# Nanobody mutations at a helical surface of a Streptomyces enzyme

The binder covers a mostly helical surface, formed by a long helix near the end of the target sequence, a helix near its start and a pair of arginines from its middle. The target is an aminotransferase class III-fold, pyridoxal phosphate-dependent enzyme from Streptomyces, possibly a single domain of it. The binder is a 121-residue nanobody with three binding loops, CDR1 to CDR3. All structures and outcomes described here are computed predictions, and none comes from an experiment.

Target sequence: ALRAGLREITKDSPYVAEVRGAGLYVGVEIVIDRDTLEPHRALAEDVINDMRDRRILINGTGRSANILKIRPPLAFDSADVTRFLETFAEVAKNRL

Starting nanobody: QVQLQESGGGLEQPGGSLRLSCATSGVISSFRILGWYRQAPGKQRELVATFVRRTIKIYADFVEGRFTISRDNAKNTVYLQMNGLRPEDTAVYYCHAMRGRAYELGAEDYWGQGTQVTVSS

Co-folded model of the target and the binder:
């Protein structure tokens, strides 16, 4: 549900190249342009900071720190997934 | 206090259809999150389909296009149309709602009592 929700929230954004699962986390790749895939570190940092302001910690990863790394904690129940997605959708509307 | 009442569950054959309804005691347009979860015996409760930010529809991967979430604001009711039912869809289905932003103080989750869906093998 987490990956599918993130994909739905970002599907029309010109700044999101990919949403993929990677073992223990989901990654959301933030780019300047979906055609060139040039990393957009500053926008990724803005998303991370806005999520932190709403009490959710996510990390930047990748060589250019432009990939949002979203790791559900061990105690993360399914209602927490929906609460995460609601909050992420608000930030995405403002930034992405 | 918001009350949620599910209905429309029952016994069905594989490939069949059911429509679940959840009547809410509050104004449905005030819920930022409104949707459906399910729990099979011995398993954890899992998301099936939900609205977030009132309008964005999120489906679990296992839905595979078979289920559709919708709502009727005038009737304060959210629906789950379930088509192509499979035995693994057998579970208790719960309505879930949240008013307010998830990160704000005072946000509360509301859950119904559940409706049983059984799909024969």
């Amino acid at each position: 549900a987490l990956r599918a929700g993130l994909r739905e929230i970002t599907k029309d954004s010109p700044y999101v190249a990919e949403v993929r699962g990677a073992g223990l986390y989901v990654g959301v790749e933030i780019v300047i342009d979906r055609d060139t895939l040039e990393p957009h570190r500053a926008l990724a940092e803005d998303v991370i900071n806005d999520m932190r302001d709403r009490r959710i910690l996510i990390n930047g990863t990748g060589r250019s720190a432009n990939i949002l790394k979203i790791r559900p904690p061990l105690a993360f129940d399914s209602a927490d997934v929906t609460r995460f997605l609601e909050t992420f959708a608000e930030v995405a509307k403002n930034r992405l | 206090q918001v009350q949620l009442q599910e209905s429309g569950g029952g016994l069905e054959q594989p490939g069949g259809s059911l429509r679940l309804s959840c009547a809410t005691s509050g104004v449905i347009s005030s819920f930022r999150i409104l949707g459906w979860y399910r729990q099979a015996p011995g398993k954890q409760r899992e998301l099936v389909a939900t609205f977030v930010r009132r309008t964005i529809k999120i489906y679990a991967d296992f839905v595979e296009g078979r289920f559709t979430i919708s709502r009727d604001n005038a009737k304060n009711t959210v629906y789950l149309q379930m088509n192509g039912l499979r035995p693994e869809d057998t579970a208790v289905y719960y309505c879930h709602a949240m008013r307010g932003r998830a990160y704000e103080l005072g946000a509360e989750d509301y859950w119904g009592q559940g409706t049983q869906v059984t799909v024969s093998s």

Numbering runs sequentially along each chain and follows no antibody scheme. Each round mutates the incumbent, the best design so far. Target residues are always marked as such, and all others belong to the nanobody.

## Round 1: Position 58

Mutating isoleucine 58 to leucine leaves the ranking about the same, and the starting design stays. This CDR2 side chain still rests against target Leu85 but trades target Gly5 for target Glu8. Framework contacts with target Ala1 and Arg3 disappear. An aliphatic residue of equal size appears to serve about as well.

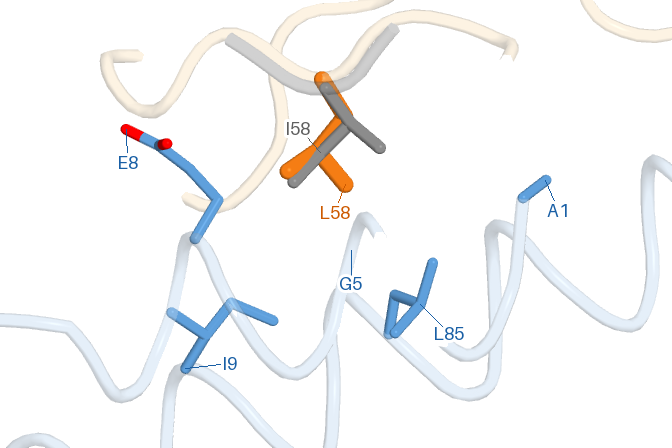
Isoleucine 58 (gray) to leucine (orange), with target Ala1, Gly5, Glu8, Ile9 and Leu85 in blue. These views use one predicted model apiece and draw its polar contacts as dashes; only those that persist from model to model count as bonds in the text.

## Round 2: Position 103

Tyrosine 103 to histidine scores level with the incumbent and is not kept. In CDR3, the tyrosine lies against target Arg54, Thr87 and Glu90 and hydrogen-bonds to the last. Histidine loses target Glu90 but forms a backbone hydrogen bond with target Arg55, while Ala102 reaches target Glu86. These changes may offset each other.

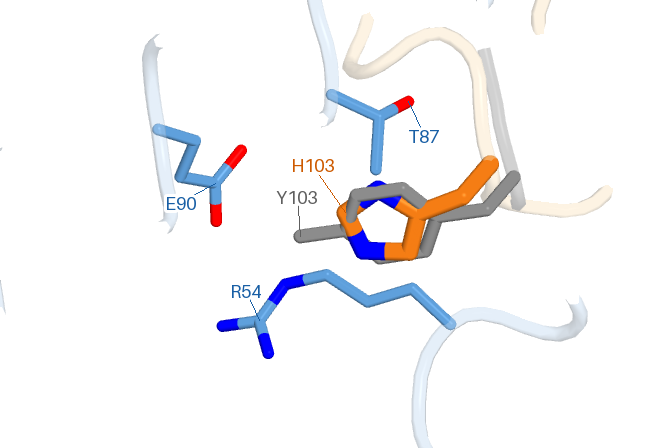
Tyrosine 103 to histidine, with target Arg54, Thr87 and Glu90.

## Round 3: Positions 52 and 102

Valine 52 to tyrosine, together with alanine 102 to glutamine, gives a far poorer predicted binder. In the incumbent, Val52 meets target Glu86 and Ala102 meets target Arg83. The variant cannot be placed reliably on the target. Larger side chains may crowd the long helix, although neither mutation can be blamed individually.

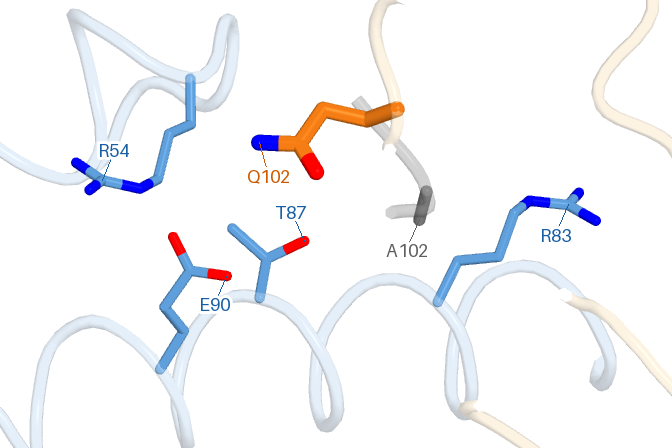
Alanine 102 to glutamine, overlaid on the earlier design's pose, with target Arg54, Arg83, Thr87 and Glu90.

## Round 4: Position 57

Changing lysine 57 to arginine makes no appreciable difference to the ranking, so the incumbent stands. Both residues are positive and only graze target Glu8, which may explain the tie. Leu47 loses its contact with target Ala1 at no evident cost.

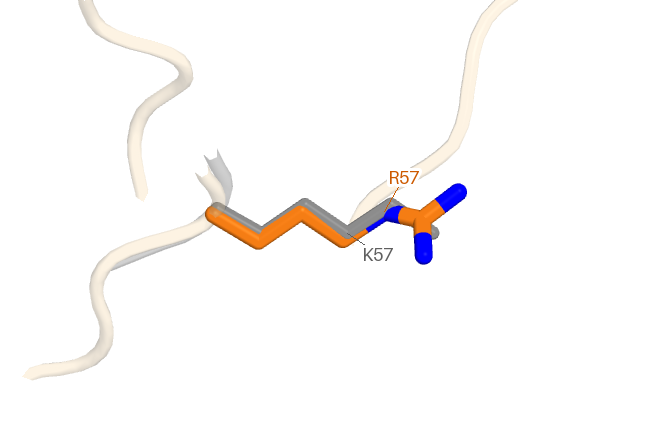
Lysine 57 to arginine, with no target residue near enough to draw.

## Round 5: Position 58

Isoleucine 58 to phenylalanine scores far below the incumbent. Isoleucine fits against target Gly5 and Leu85, whereas the variant has no dependable binding geometry. Since leucine is tolerated here, the likely difficulty is the bulk and rigidity of an aromatic ring between the two target helices.

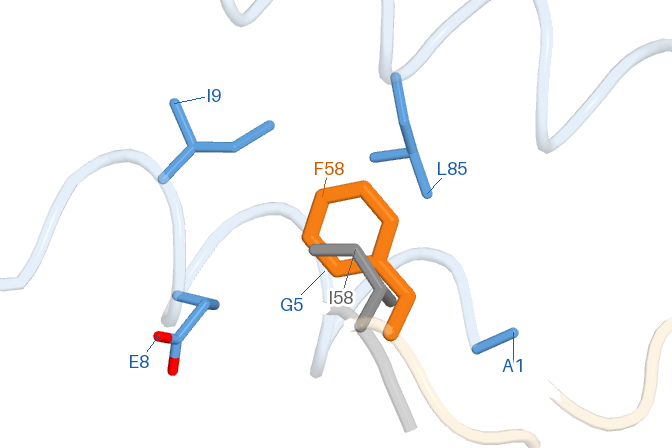
Isoleucine 58 to phenylalanine, with target Ala1, Gly5, Glu8, Ile9 and Leu85.

## Round 6: Positions 98 and 105

Methionine 98 to leucine, paired with leucine 105 to phenylalanine, ranks about even and is not adopted. Leu98 touches target Arg83 as methionine does, and Phe105 reaches target Arg55 where leucine has no stable partner. Ala102 gains a backbone hydrogen bond with target Arg83 and contact with target Glu86, but the framework lets go of target Ala1 and Arg3. New contacts do not guarantee a higher rank.

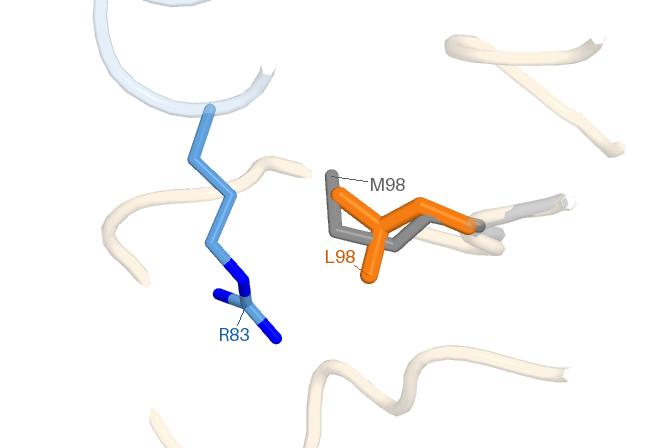
Methionine 98 to leucine, with target Arg83.

## Round 7: Positions 32 and 101

With arginine 32 to serine and arginine 101 to glycine, the design ranks lower. In the incumbent, Arg32 of CDR1 forms salt bridges with target Glu86 and Glu90, and Arg101 of CDR3 also pairs with target Glu90. The variant's placement is uncertain. Removing positive charge opposite this acidic patch is a plausible cause, though each mutation's share is unknown.

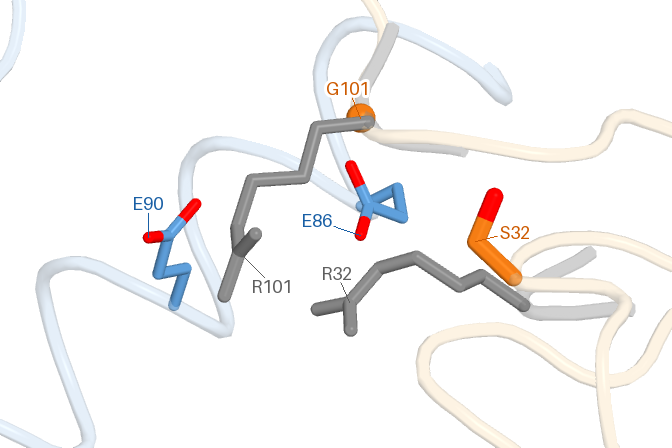
Arginine 32 to serine and arginine 101 to glycine, with target Glu86 and Glu90.

## Round 8: Position 109

Aspartate 109 to alanine scores above the starting design, and the variant becomes the incumbent. The CDR3 aspartate forms a salt bridge with target Arg83, while alanine makes no lasting contact. Leu47 exchanges target Ala1 for a backbone hydrogen bond with target Ser78, and Asp61 loses its salt bridge with target Arg3. These contacts do not readily explain the gain. Possibly the aspartate's ion pair fails to repay the cost of shedding water.

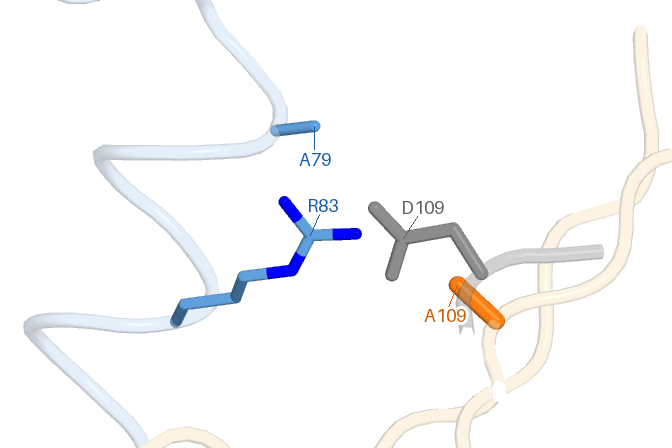
Aspartate 109 to alanine, with target Ala79 and Arg83.

## Round 9: Positions 98 and 101

Combining methionine 98 to glutamate with arginine 101 to glycine yields a much poorer predicted binder. Glu98 stays against target Arg83 and adds a salt bridge to it. Gly101, however, loses the salt bridge with target Glu90 and only brushes target Glu86. Tyr103 also loses its packing against target Glu90, and Arg53 its backbone hydrogen bond with target Glu86. Both variants containing Gly101 rank lower, which suggests that the arginine matters, but neither isolates it.

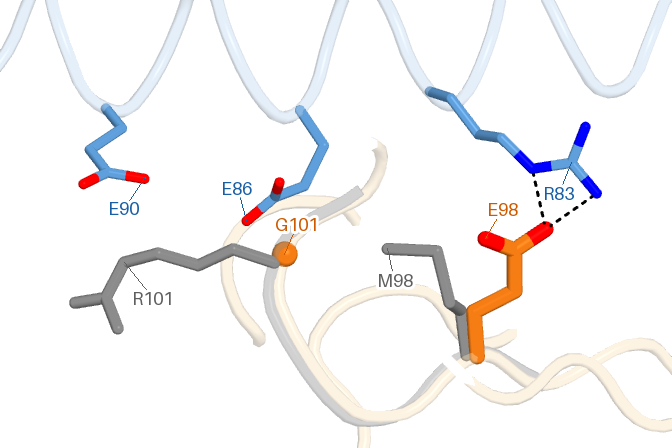
Methionine 98 to glutamate and arginine 101 to glycine, with target Arg83, Glu86 and Glu90.

## Round 10: Position 53

Arginine 53 to leucine roughly ties with the incumbent, which is retained. Both CDR2 side chains lie along target Ala89, Glu90 and Lys93, so that packing does not seem to need a charge. The backbone hydrogen bond with target Glu86 is lost, and Ile58 shifts from target Leu85 to target Glu8.

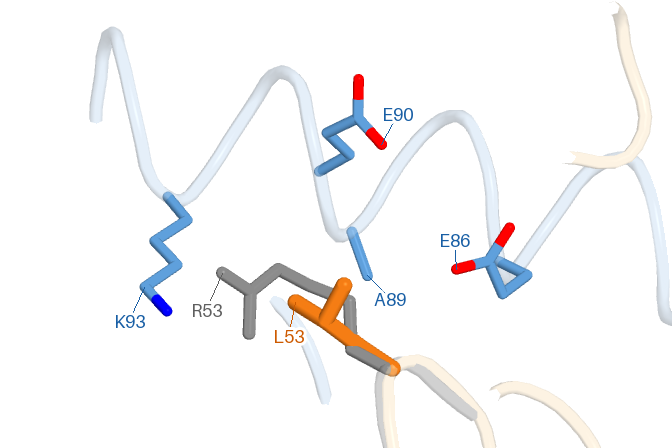
Arginine 53 to leucine, with target Glu86, Ala89, Glu90 and Lys93.

## Round 11: Position 53

Mutating arginine 53 to threonine puts the design far lower in the ranking. No trustworthy complex emerges, so the new contacts are unknown. Threonine is short, polar and branched near the backbone, and may fail to cover target Ala89, Glu90 and Lys93 as arginine and leucine do.

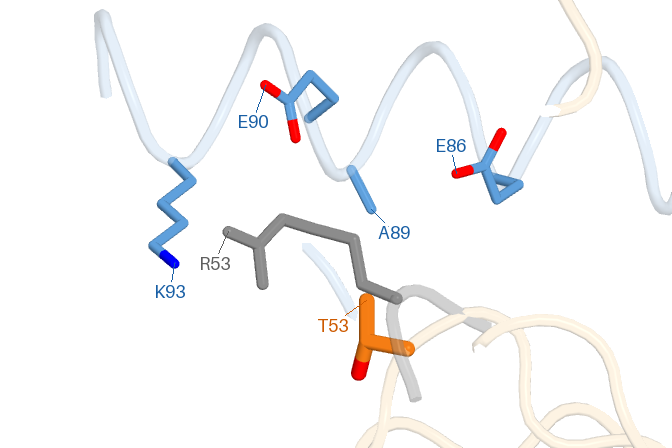
Arginine 53 to threonine, with target Glu86, Ala89, Glu90 and Lys93.

## Round 12: Position 33

Isoleucine 33 to lysine makes a far poorer predicted binder. In the incumbent, this CDR1 residue sits against target Thr82, Arg83 and Glu86, in the middle of the site. The variant's orientation is unresolved. Lysine would probably bury a positive charge beside target Arg83, where a compact hydrophobic group fits.

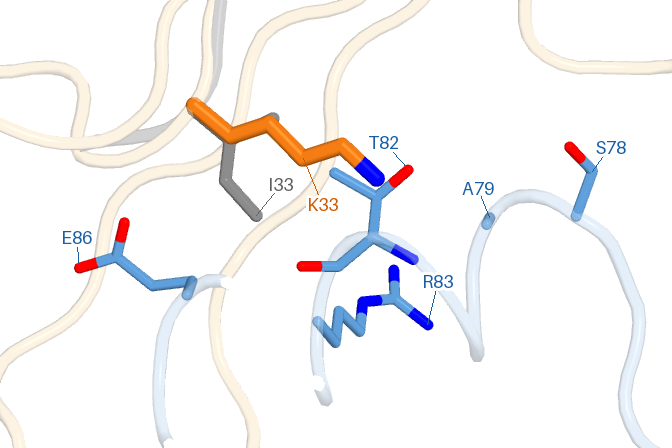
Isoleucine 33 to lysine, overlaid on the earlier design's pose, with target Ser78, Ala79, Thr82, Arg83 and Glu86.

## Round 13: Positions 57 and 59

The pairing of lysine 57 to serine and tyrosine 59 to leucine scores far below the incumbent. The original residues only skim target Glu8 and Ala4, respectively, yet the variant has no reliable placement. Such light contacts do not account for the drop, and an effect on the shape of CDR2 is only a possibility.

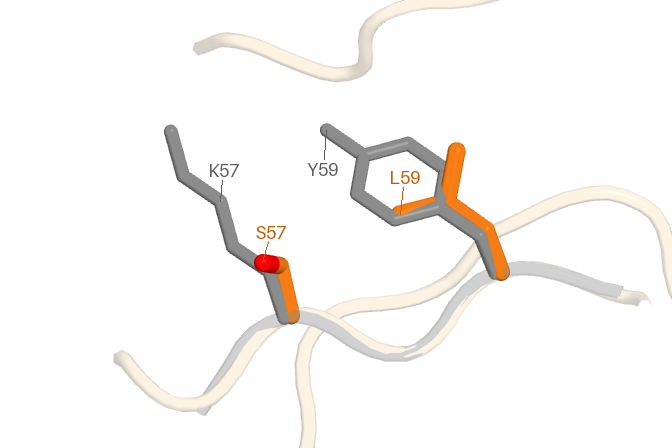
Lysine 57 to serine and tyrosine 59 to leucine, with no target residue near enough to draw.

## Round 14: Position 99

After arginine 99 to lysine, the ranking is essentially unchanged and the incumbent remains. Neither side chain holds a stable contact with the target, and the charge is conserved, consistent with a neutral result at this CDR3 position.

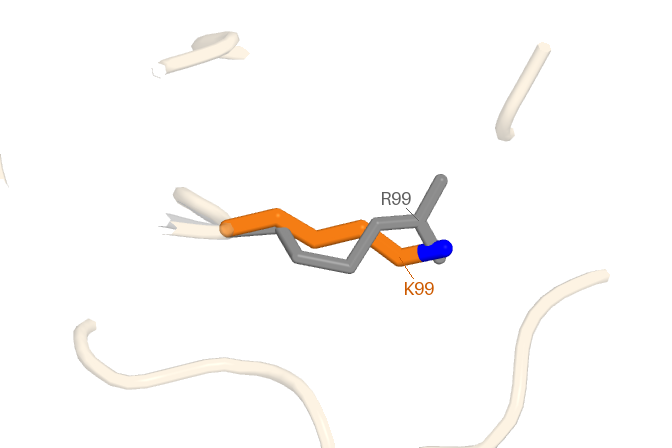
Arginine 99 to lysine, with no target residue close enough to show.

## Round 15: Position 56

Isoleucine 56 to tyrosine ranks much lower. The CDR2 isoleucine makes a hydrophobic contact with target Ile9, and the variant cannot be positioned with confidence. As at position 58, an aromatic ring may be too large for the space beside the target's first helix.

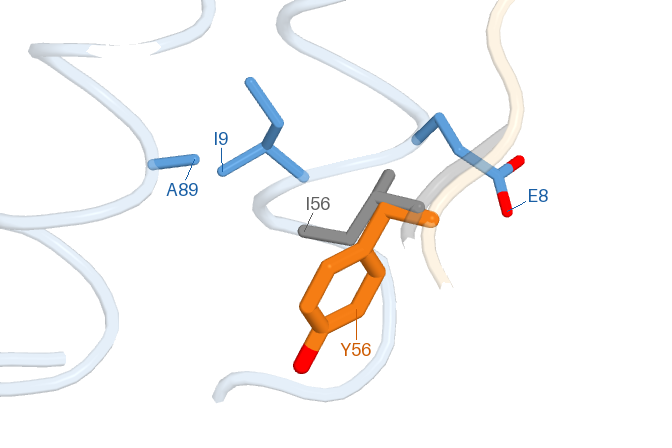
Isoleucine 56 to tyrosine, overlaid on the earlier design's pose, with target Glu8, Ile9 and Ala89.

## Round 16: Positions 98 and 106

Methionine 98 to leucine, with glycine 106 to serine, gives a better predicted binder, and both mutations carry forward. Leu98 touches target Arg83 more lightly than methionine does, and position 106 has no persistent contact before or after. Ala102 gains a backbone hydrogen bond with target Arg83 and packing against target Glu86. Arg45 gains a backbone hydrogen bond with target Ser78, while Arg32 loses its salt bridge with target Glu90.

The same Ala102 contacts accompany Leu98 in round 6, so leucine may help CDR3 settle against the helix. That round is a tie, however, and neither mutation can take sole credit here.

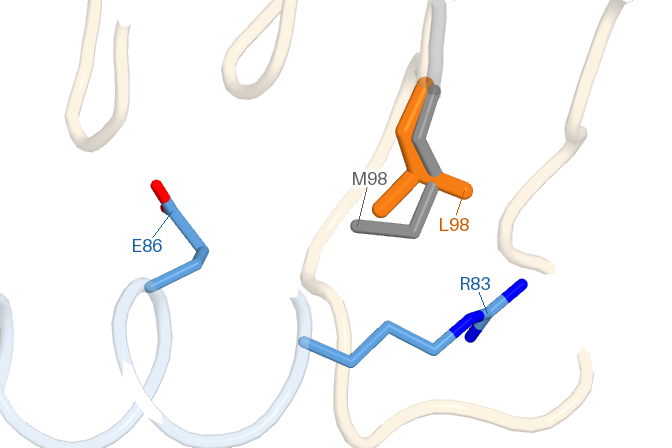
Methionine 98 to leucine, with target Arg83 and Glu86.

## Round 17: Position 53

Arginine 53 to lysine scores below the incumbent. Lysine keeps the contacts with target Ala89 and Lys93 and, like arginine, holds a positive charge near the latter. It loses the backbone hydrogen bond with target Glu86, so it appears to keep a repulsion while giving up an attraction.

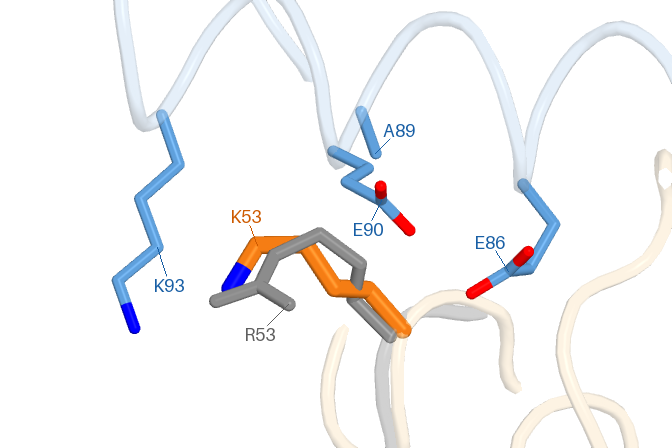
Arginine 53 to lysine, with target Glu86, Ala89, Glu90 and Lys93.

## Round 18: Position 53

Arginine 53 to leucine, now alongside Leu98 and Ser106, ranks higher and is kept. Leucine retains target Ala89 and Lys93, adds target Glu90 and removes the like charge near target Lys93. Arg32 regains its salt bridge with target Glu90, although Leu47 loses its hydrogen bond with target Ser78. Unlike in round 10, the backbone hydrogen bond with target Glu86 survives. That bond and the relief of repulsion may explain why a previously neutral mutation helps in this background.

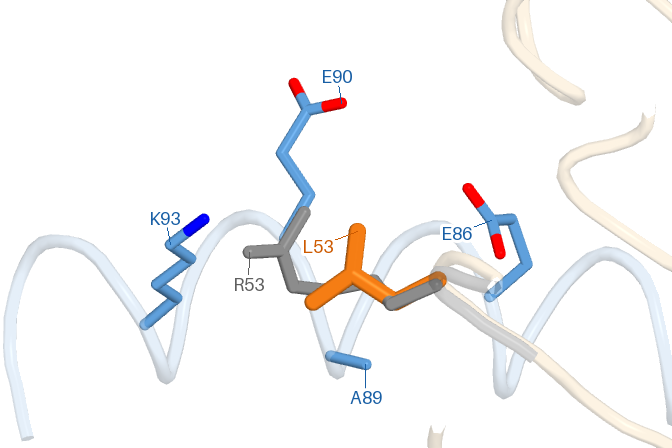
Arginine 53 to leucine, with target Glu86, Ala89, Glu90 and Lys93.

## The final design and what the target favors

The best design comes from round 18 and carries arginine 53 to leucine, methionine 98 to leucine, glycine 106 to serine and aspartate 109 to alanine. It ranks far higher than the start, and its interface is predicted with moderate confidence.

Final nanobody: QVQLQESGGGLEQPGGSLRLSCATSGVISSFRILGWYRQAPGKQRELVATFVLRTIKIYADFVEGRFTISRDNAKNTVYLQMNGLRPEDTAVYYCHALRGRAYELSAEAYWGQGTQVTVSS

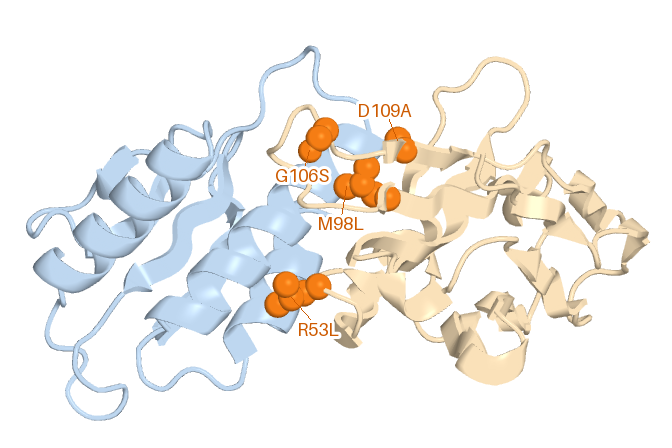
The whole final complex, with the target pale blue, the nanobody pale orange and side chains that differ from the start as orange spheres.

The predictions favor compact nonpolar side chains against the target's helices. Ile33, Val52 and Ala102 cover the stretch around target Thr82, Arg83 and Glu86, while Ile56 and Ile58 cover target Gly5, Ile9 and Leu85. Position 53 does best with leucine, seemingly when its backbone hydrogen bond is preserved.

Target Glu86 and Glu90 appear to call for positive partners, supplied by Arg32 and Arg101. Position 103 accepts tyrosine or histidine against target Arg54 and Thr87. Near target Arg83, alanine is preferred to aspartate at position 109, and Leu98 with Ser106 is favored as a pair. Framework Tyr37, Arg45 and Trp111 meet the patch of target Ser78, Ala79 and Thr82, although no round tests them.

The predictions disfavor aromatic rings at positions 56 and 58, lysine at 33, and threonine or lysine at 53. Paired mutations also caution against enlarging 52 and 102, removing the arginines at 32 and 101, or replacing Lys57 and Tyr59 together. A salt bridge to target Arg83 is not in itself a sign of better predicted binding.